Scientist: The target is an activator protein from Betaproteobacteria, possibly a single domain of it: MPFTASGPATVSKAGIPIGCTVVFTGTIDGAGKLLITSASFSGSALCKVIKANASVTSPWSGQVDSPIQLTLDNVSVNVSAPFVGGQCGPSKVTAQIRESDGETIIGLNSITLSGGCSMTGALTTSPYMHISP

The starting nanobody, numbered sequentially like the target, is: QVQLQESGGGLEQPGGSLRLSCATSGVIFNNNIVGWYRQAPGKQRELVATFNTYGIPNYADFVEGRFTISRDNAKNTVYLQMNGLRPEDTAVYYCHATVWSRRENGFFRYWGQGTQVTVSS

Predicted starting complex, target first:
Amino acid sequence: MPFTASGPATVSKAGIPIGCTVVFTGTIDGAGKLLITSASFSGSALCKVIKANASVTSPWSGQVDSPIQLTLDNVSVNVSAPFVGGQCGPSKVTAQIRESDGETIIGLNSITLSGGCSMTGALTTSPYMHISP
Amino acid sequence: QVQLQESGGGLEQPGGSLRLSCATSGVIFNNNIVGWYRQAPGKQRELVATFNTYGIPNYADFVEGRFTISRDNAKNTVYLQMNGLRPEDTAVYYCHATVWSRRENGFFRYWGQGTQVTVSS
Repeated sequence: MPFTASGPATVSKAGIPIGCTVVFTGTIDGAGKLLITSASFSGSALCKVIKANASVTSPWSGQVDSPIQLTLDNVSVNVSAPFVGGQCGPSKVTAQIRESDGETIIGLNSITLSGGCSMTGALTTSPYMHISP
Repeated sequence: QVQLQESGGGLEQPGGSLRLSCATSGVIFNNNIVGWYRQAPGKQRELVATFNTYGIPNYADFVEGRFTISRDNAKNTVYLQMNGLRPEDTAVYYCHATVWSRRENGFFRYWGQGTQVTVSS
């Protein structure tokens, strides 16, 4: 089943934060297995230097582990900026997922990627996903 | 308890200006995400402008420099200055906050009741 997840996020590399609107695109199955096949960063001009390495052939994979936890693997982005740029990840990270007020929210709470990187954000899925048992 | 209350909406002509205010309680702006979303009839709610957890503003592409988000920490108030209004800006504007809860181990998203902005052609 196709889905998107979108919302505000901050990508930090070497202590320098970049605030963006993020959209993840992918699929989820009935067992809570996710494949994120693209991620885009928009908003300020600095967001254009962030490119996700997610693709159909090299997706970020995920598993809903519980009604509140999502594990994502192969998470990676490249920051194409002089002096402070470089590769973030690939890394396995733990995110939150939950249903709240008719929305399904993926929460990234300072998730750490290799390369001196982190992400913080709150993304709403479309469509709504019922994740409670 | 988190409470968000918007004000400042109304009817405006194209090219006009409005300033939206969001009075907040129970939200510490630092380390949380606060800002503005909008929803036009029959459309999904979309991000307009937010402050991230570092207090850095982020704007949707359609803002095109016309709107400015600001905040007054002493008054617990978030503002959206809207200039160069267009008919496509017609929507209900919602204040939002995403708040980290250590007890619940996650982010919680809160919404105000909304304030209508109408830009007539």

Colleague: All structures and outcomes here come from a predictive model, and none is confirmed by experiment.

Scientist: What do Ile28→Thr in the nanobody's CDR1 and Asn52→Asp in its CDR2 do?

Colleague: The mutant is more likely to bind, by the model, and becomes the current lead. The starting design has no reliable placement, but now Asp52 hydrogen-bonds to target Thr10, whose hydroxyl suits a carboxylate. Thr28 makes no lasting contact, though either substitution could contribute.

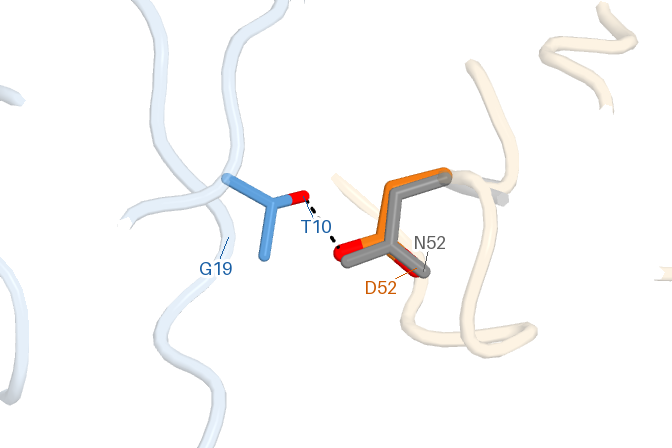
Asn52→Asp near target Thr10 and Gly19, with the old side chain gray, the new one orange and target residues blue. Here and below, any dashes link polar atoms that lie close in one sampled model; the text goes by what most predictions agree on, which may be fewer bonds.

Scientist: What about adding Tyr54→Arg and Pro57→Ile in CDR2, with Arg109→Asn in CDR3?

Colleague: That is computed to be strongly favorable, and all three carry forward. Arg109 forms a salt bridge with target Glu103; the shorter Asn hydrogen-bonds to both Glu103 and Thr124 while keeping contact with Ile105. Arg54 gives up the tyrosine's packing on target Thr10 and Pro17, and Ile57 just grazes Gly19.

Elsewhere, binder Thr50, Ile56 and Asn58 gain packing on target Pro8, Thr10 and Gly19 respectively, while binder Trp100 and Phe107 lose some contacts. The interface seems to resettle, so no single substitution earns the credit.

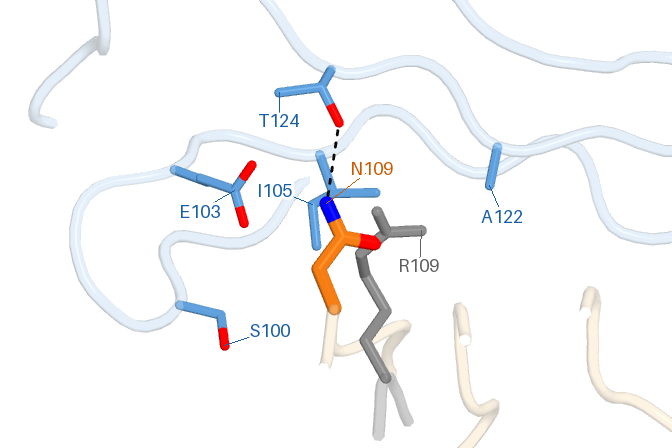
Arg109→Asn among target Glu103, Ile105 and Thr124.

Scientist: How do Ile56→Pro and Asn109→Ser compare with the current lead?

Colleague: By the model, binding is far less likely, and the placement becomes uncertain. In the lead, Ile56 rests on target Thr10 and Pro17. Proline constrains the backbone there, and serine may be too short to span target Glu103 and Thr124.

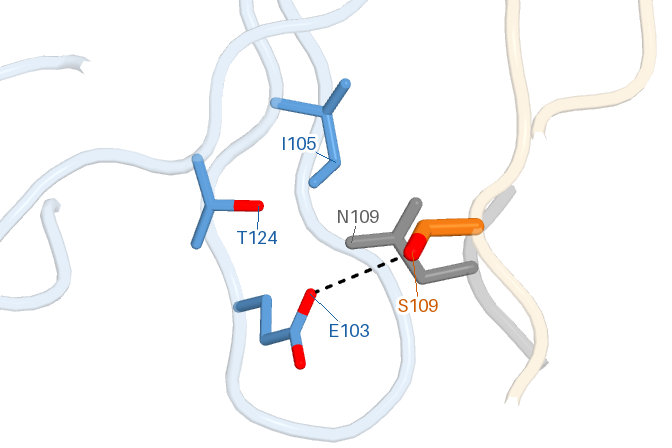
Asn109→Ser beside target Glu103, Ile105 and Thr124.

Scientist: Suppose CDR3 takes Gly106→Ala, Phe107→Lys and Asn109→Lys.

Colleague: The combination is computed to be very unfavorable, with no dependable pose. The lead's Gly106 skims target Arg98, and its Phe107 lies against target Gly107 and Asn109. Alanine may restrict the loop, while the lysines replace a flat ring and a compact hydrogen-bonding amide with long, charged chains.

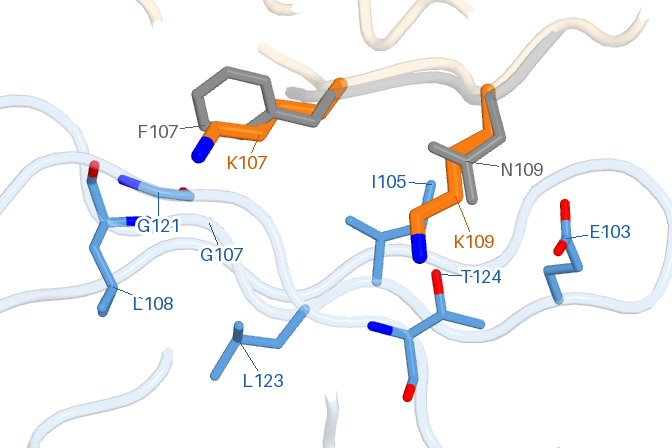
Asn109→Lys and Phe107→Lys, overlaid on the earlier pose, near target Glu103, Gly107 and Thr124.

Scientist: And Ile33→Gln in CDR1 with Asn105→Arg in CDR3?

Colleague: This mutant is much less likely to bind, by the model, which cannot place it confidently. Ile33 covers target Pro8 and Gly121, a surface offering little to a polar amide. Asn105 only brushes target Ile68, Gln96 and Arg98, and an arginine there might be repelled by Arg98.

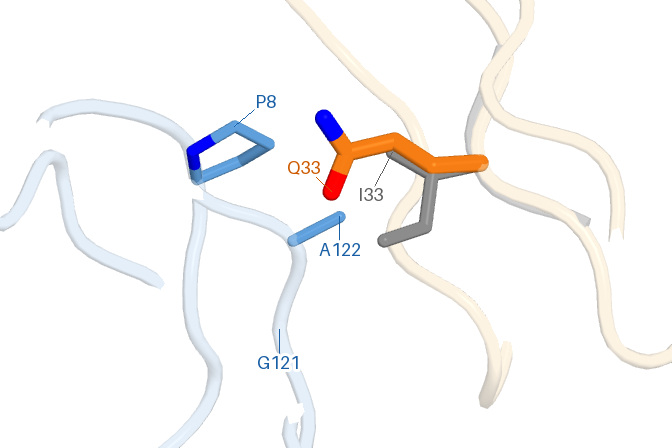
Ile33→Gln, overlaid on the earlier pose, by target Pro8 and Gly121.

Scientist: What happens with Phe107→Leu and Asn109→Thr?

Colleague: The computed effect is highly unfavorable, and no clear pose remains. Leucine stays hydrophobic but lacks the flat face that probably suits target Gly107. Threonine stays polar but may not reproduce the amide's bonds to target Glu103 and Thr124.

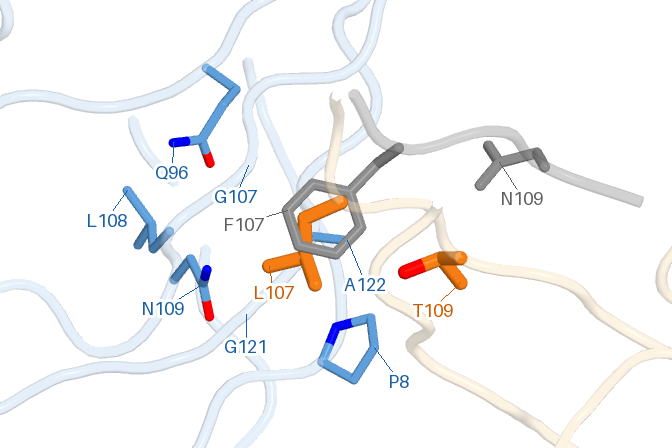
Phe107→Leu and Asn109→Thr with target Gly107, Asn109 and Ala122.

Scientist: How about Thr53→Gln in CDR2 and Asn105→Gln?

Colleague: Binding becomes far less likely, by the model, with the pose unresolved. In the lead, Thr53 makes only glancing contact with target Thr120, and Asn105 is similarly peripheral. Both side chains get longer, but such light contacts don't explain so large a drop.

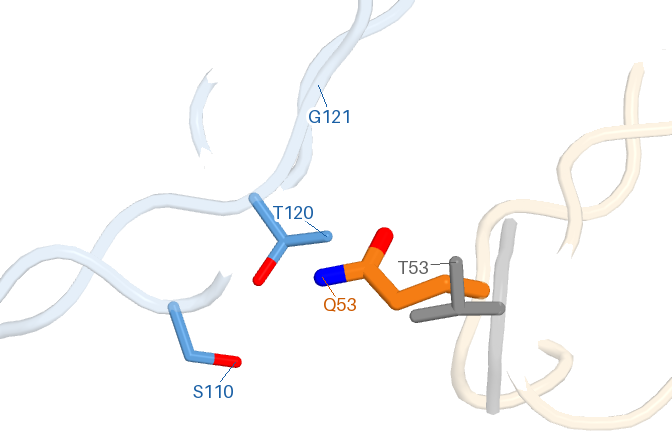
Thr53→Gln, overlaid on the earlier pose, near target Thr120 and Gly121.

Scientist: Take Asp52→Gly, Arg54→Leu and Tyr59→Arg, all in CDR2.

Colleague: Together they are computed to be strongly unfavorable, and the nanobody finds no definite position. Glycine removes the side chain that bonds to target Thr10, a plausible cause. However, Arg54, without a stable contact, and Tyr59, grazing target Gly43 and Ser44, could matter indirectly.

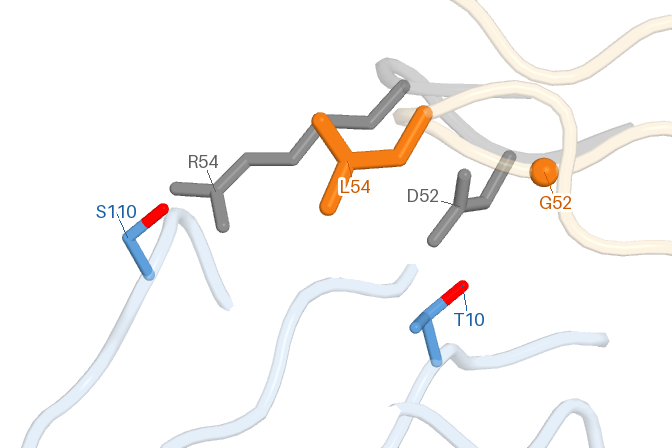
Arg54→Leu and Asp52→Gly near target Thr10 and Ser110.

Scientist: What do Arg54→Lys and Asn109→Asp give?

Colleague: They give a mutant far less likely to bind, by the model, and no trustworthy pose. Lysine keeps the charge at 54. Aspartate resembles asparagine in shape, but loses its hydrogen-bond donor and would bring negative charge beside target Glu103, making it the likelier cause.

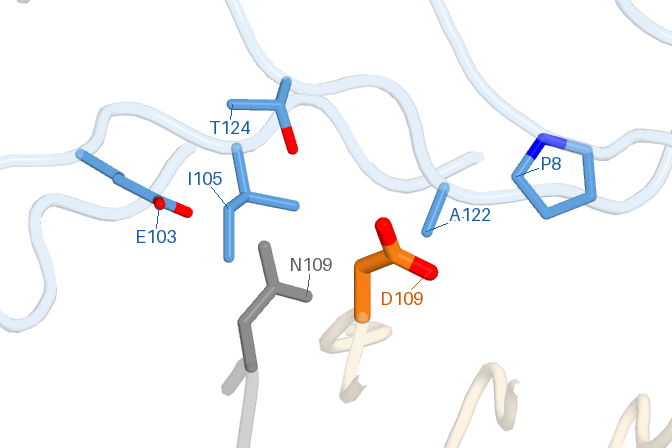
Asn109→Asp beside target Glu103, Ile105 and Thr124.

Scientist: And Thr50→Gly in CDR2 with Asn105→Tyr?

Colleague: That pair is computed to be very unfavorable, leaving the placement in doubt. Glycine strips away Thr50's packing against target Pro8, and tyrosine may crowd the edge formed by target Ile68, Gln96 and Arg98.

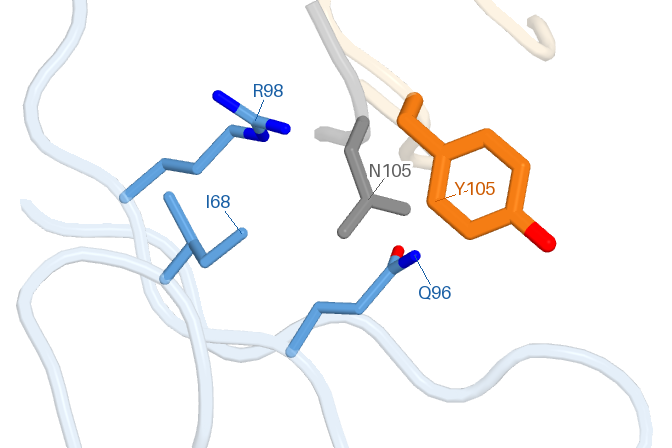
Asn105→Tyr near target Ile68, Gln96 and Arg98.

Scientist: What if Ile33→Ala and Arg54→Lys join Phe108→Ile in CDR3?

Colleague: The model makes binding much less likely and settles on no pose. Alanine would cover less of target Pro8 and Gly121. Phe108 lies against target Arg98 and Ser100, and isoleucine lacks the aromatic face that can suit an arginine. Lysine's share is unknown.

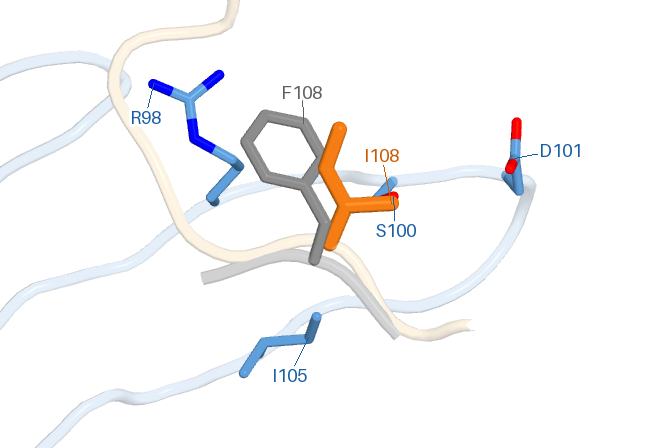
Phe108→Ile, overlaid on the earlier pose, near target Arg98 and Ser100.

Scientist: How do Ile56→Pro and Ile57→Leu fare?

Colleague: They are computed to be strongly unfavorable, although a pose persists. Pro56 still meets target Thr10 and Pro17, and Leu57 skims Ser44 as well as Gly19. Binder Asn31 and Arg54 even gain hydrogen bonds, to target Asn109 and Thr120 respectively. The contacts don't explain the drop, though backbone strain from proline would fit both mutants containing it.

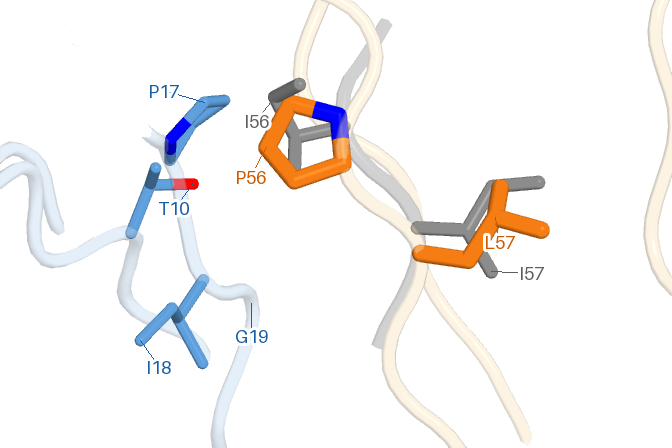
Ile56→Pro and Ile57→Leu along target Thr10, Pro17 and Gly19.

Scientist: What about Ile56→Val with Thr98→Ser in CDR3?

Colleague: This one is more likely to bind, by the model, and becomes the current lead. Valine keeps isoleucine's branched shape and its packing on target Thr10 and Pro17, while Ser98 touches target Ala122 more lightly than threonine does. Trimming a methyl group from each may ease the fit, but the contacts show no obvious gain.

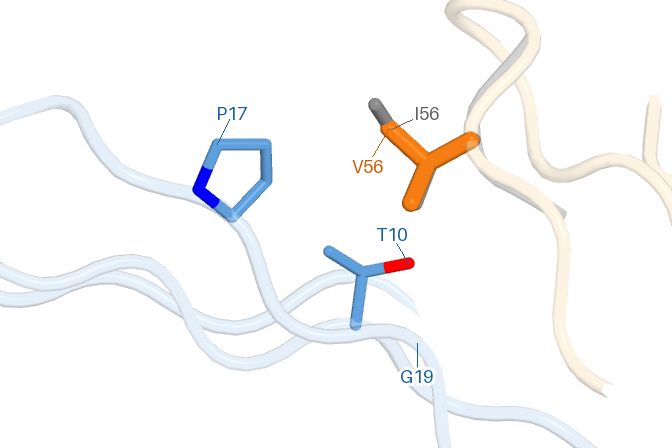
Ile56→Val with target Thr10, Pro17 and Gly19.

Scientist: From there, what do Asn58→Gln and Phe108→Gln do?

Colleague: The result is computed to be highly unfavorable, with no reliable placement. The lead's Asn58 sits against target Gly19 and Cys20, hydrogen-bonding to the backbone of Cys20 and Thr21 and to the Thr21 side chain. Glutamine's extra carbon could misalign that network, and position 108 also loses its ring beside target Arg98.

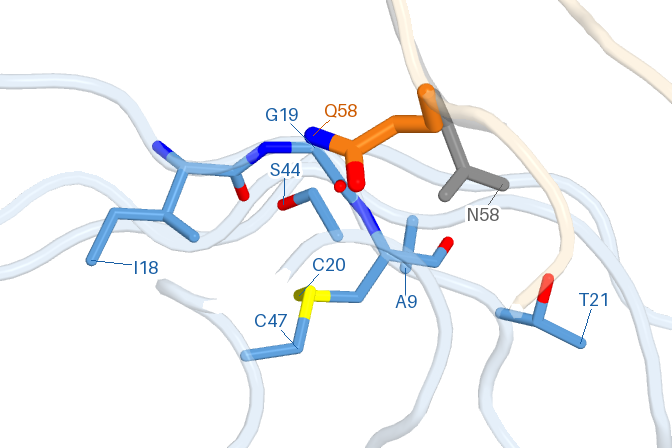
Asn58→Gln, overlaid on the earlier pose, by target Gly19, Cys20 and Thr21.

Scientist: And Val56→Gln with Asn58→Thr?

Colleague: Binding is less likely, by the model, though the pose holds. Gln56 still contacts target Thr10 and Pro17. Thr58 keeps its packing and the bond to target Cys20's backbone but loses the bonds to Thr21, suggesting that a hydroxyl only partly replaces the amide. Binder Ile33 also leaves target Pro8, and a hydrogen bond the current lead makes from Arg54 to target Ser12 disappears.

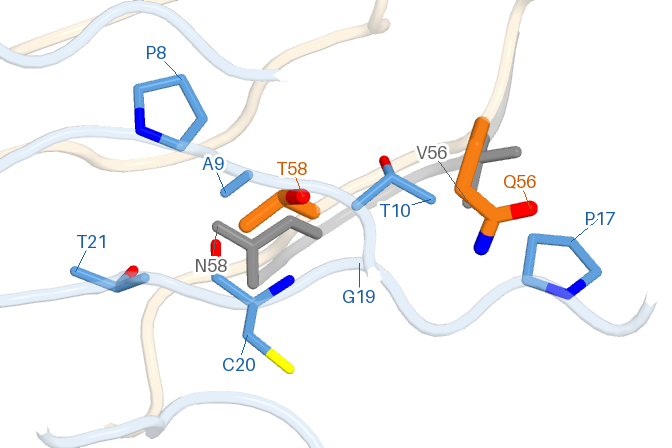
Asn58→Thr and Val56→Gln along target Thr10, Pro17, Cys20 and Thr21.

Scientist: What about Asn58→His with Phe108→Ile?

Colleague: These are computed to be strongly unfavorable, and the pose is uncertain. Histidine can hydrogen-bond, but its ring may not match asparagine's geometry at target Cys20 and Thr21. Isoleucine again removes the aromatic contact with target Arg98, so either could be responsible.

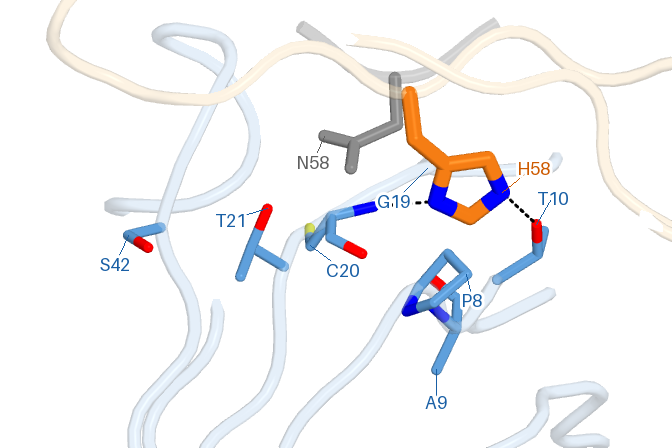
Asn58→His near target Gly19, Cys20 and Thr21.

Scientist: Which design is best overall?

Colleague: The one carrying Ile28→Thr, Asn52→Asp, Tyr54→Arg, Ile56→Val, Pro57→Ile, Thr98→Ser and Arg109→Asn. By the model, it is far more likely to bind than the start, and its interface is confidently placed.

Its sequence is: QVQLQESGGGLEQPGGSLRLSCATSGVTFNNNIVGWYRQAPGKQRELVATFDTRGVINYADFVEGRFTISRDNAKNTVYLQMNGLRPEDTAVYYCHASVWSRRENGFFNYWGQGTQVTVSS

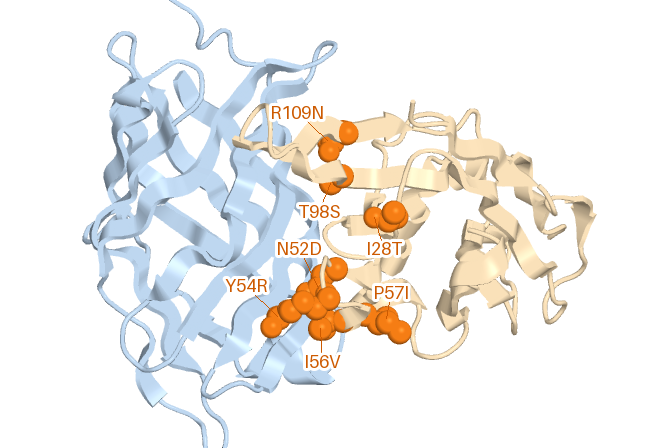
The whole final complex, with the target pale blue, the binder pale orange and side chains that differ from the start as orange spheres.

Scientist: So what does this target want from a binder?

Colleague: The predictions favor well-placed polar groups and close packing across its strands. In CDR2, that means Asp52 bonding to target Thr10, Arg54 to Ser12, and Asn58 to Cys20 and Thr21, with a small branched hydrophobe at 56 against Thr10 and Pro17. Binder Ile33, Leu47 and Thr50 cover target Pro8.

In CDR3, they favor aromatic rings: Trp100 against target Gln96 and Asn109, Phe107 against Gly107 and Ala122, and Phe108 against Arg98 and Ser100. At binder position 109, a neutral amide links target Glu103 and Thr124.

They argue against proline at 56, shrinking 33 or 50, losing the rings at 107 and 108, enlarging 105, and replacing the binder's Asn58 or Asn109. Since every mutant combines substitutions, these preferences at individual positions remain inferences.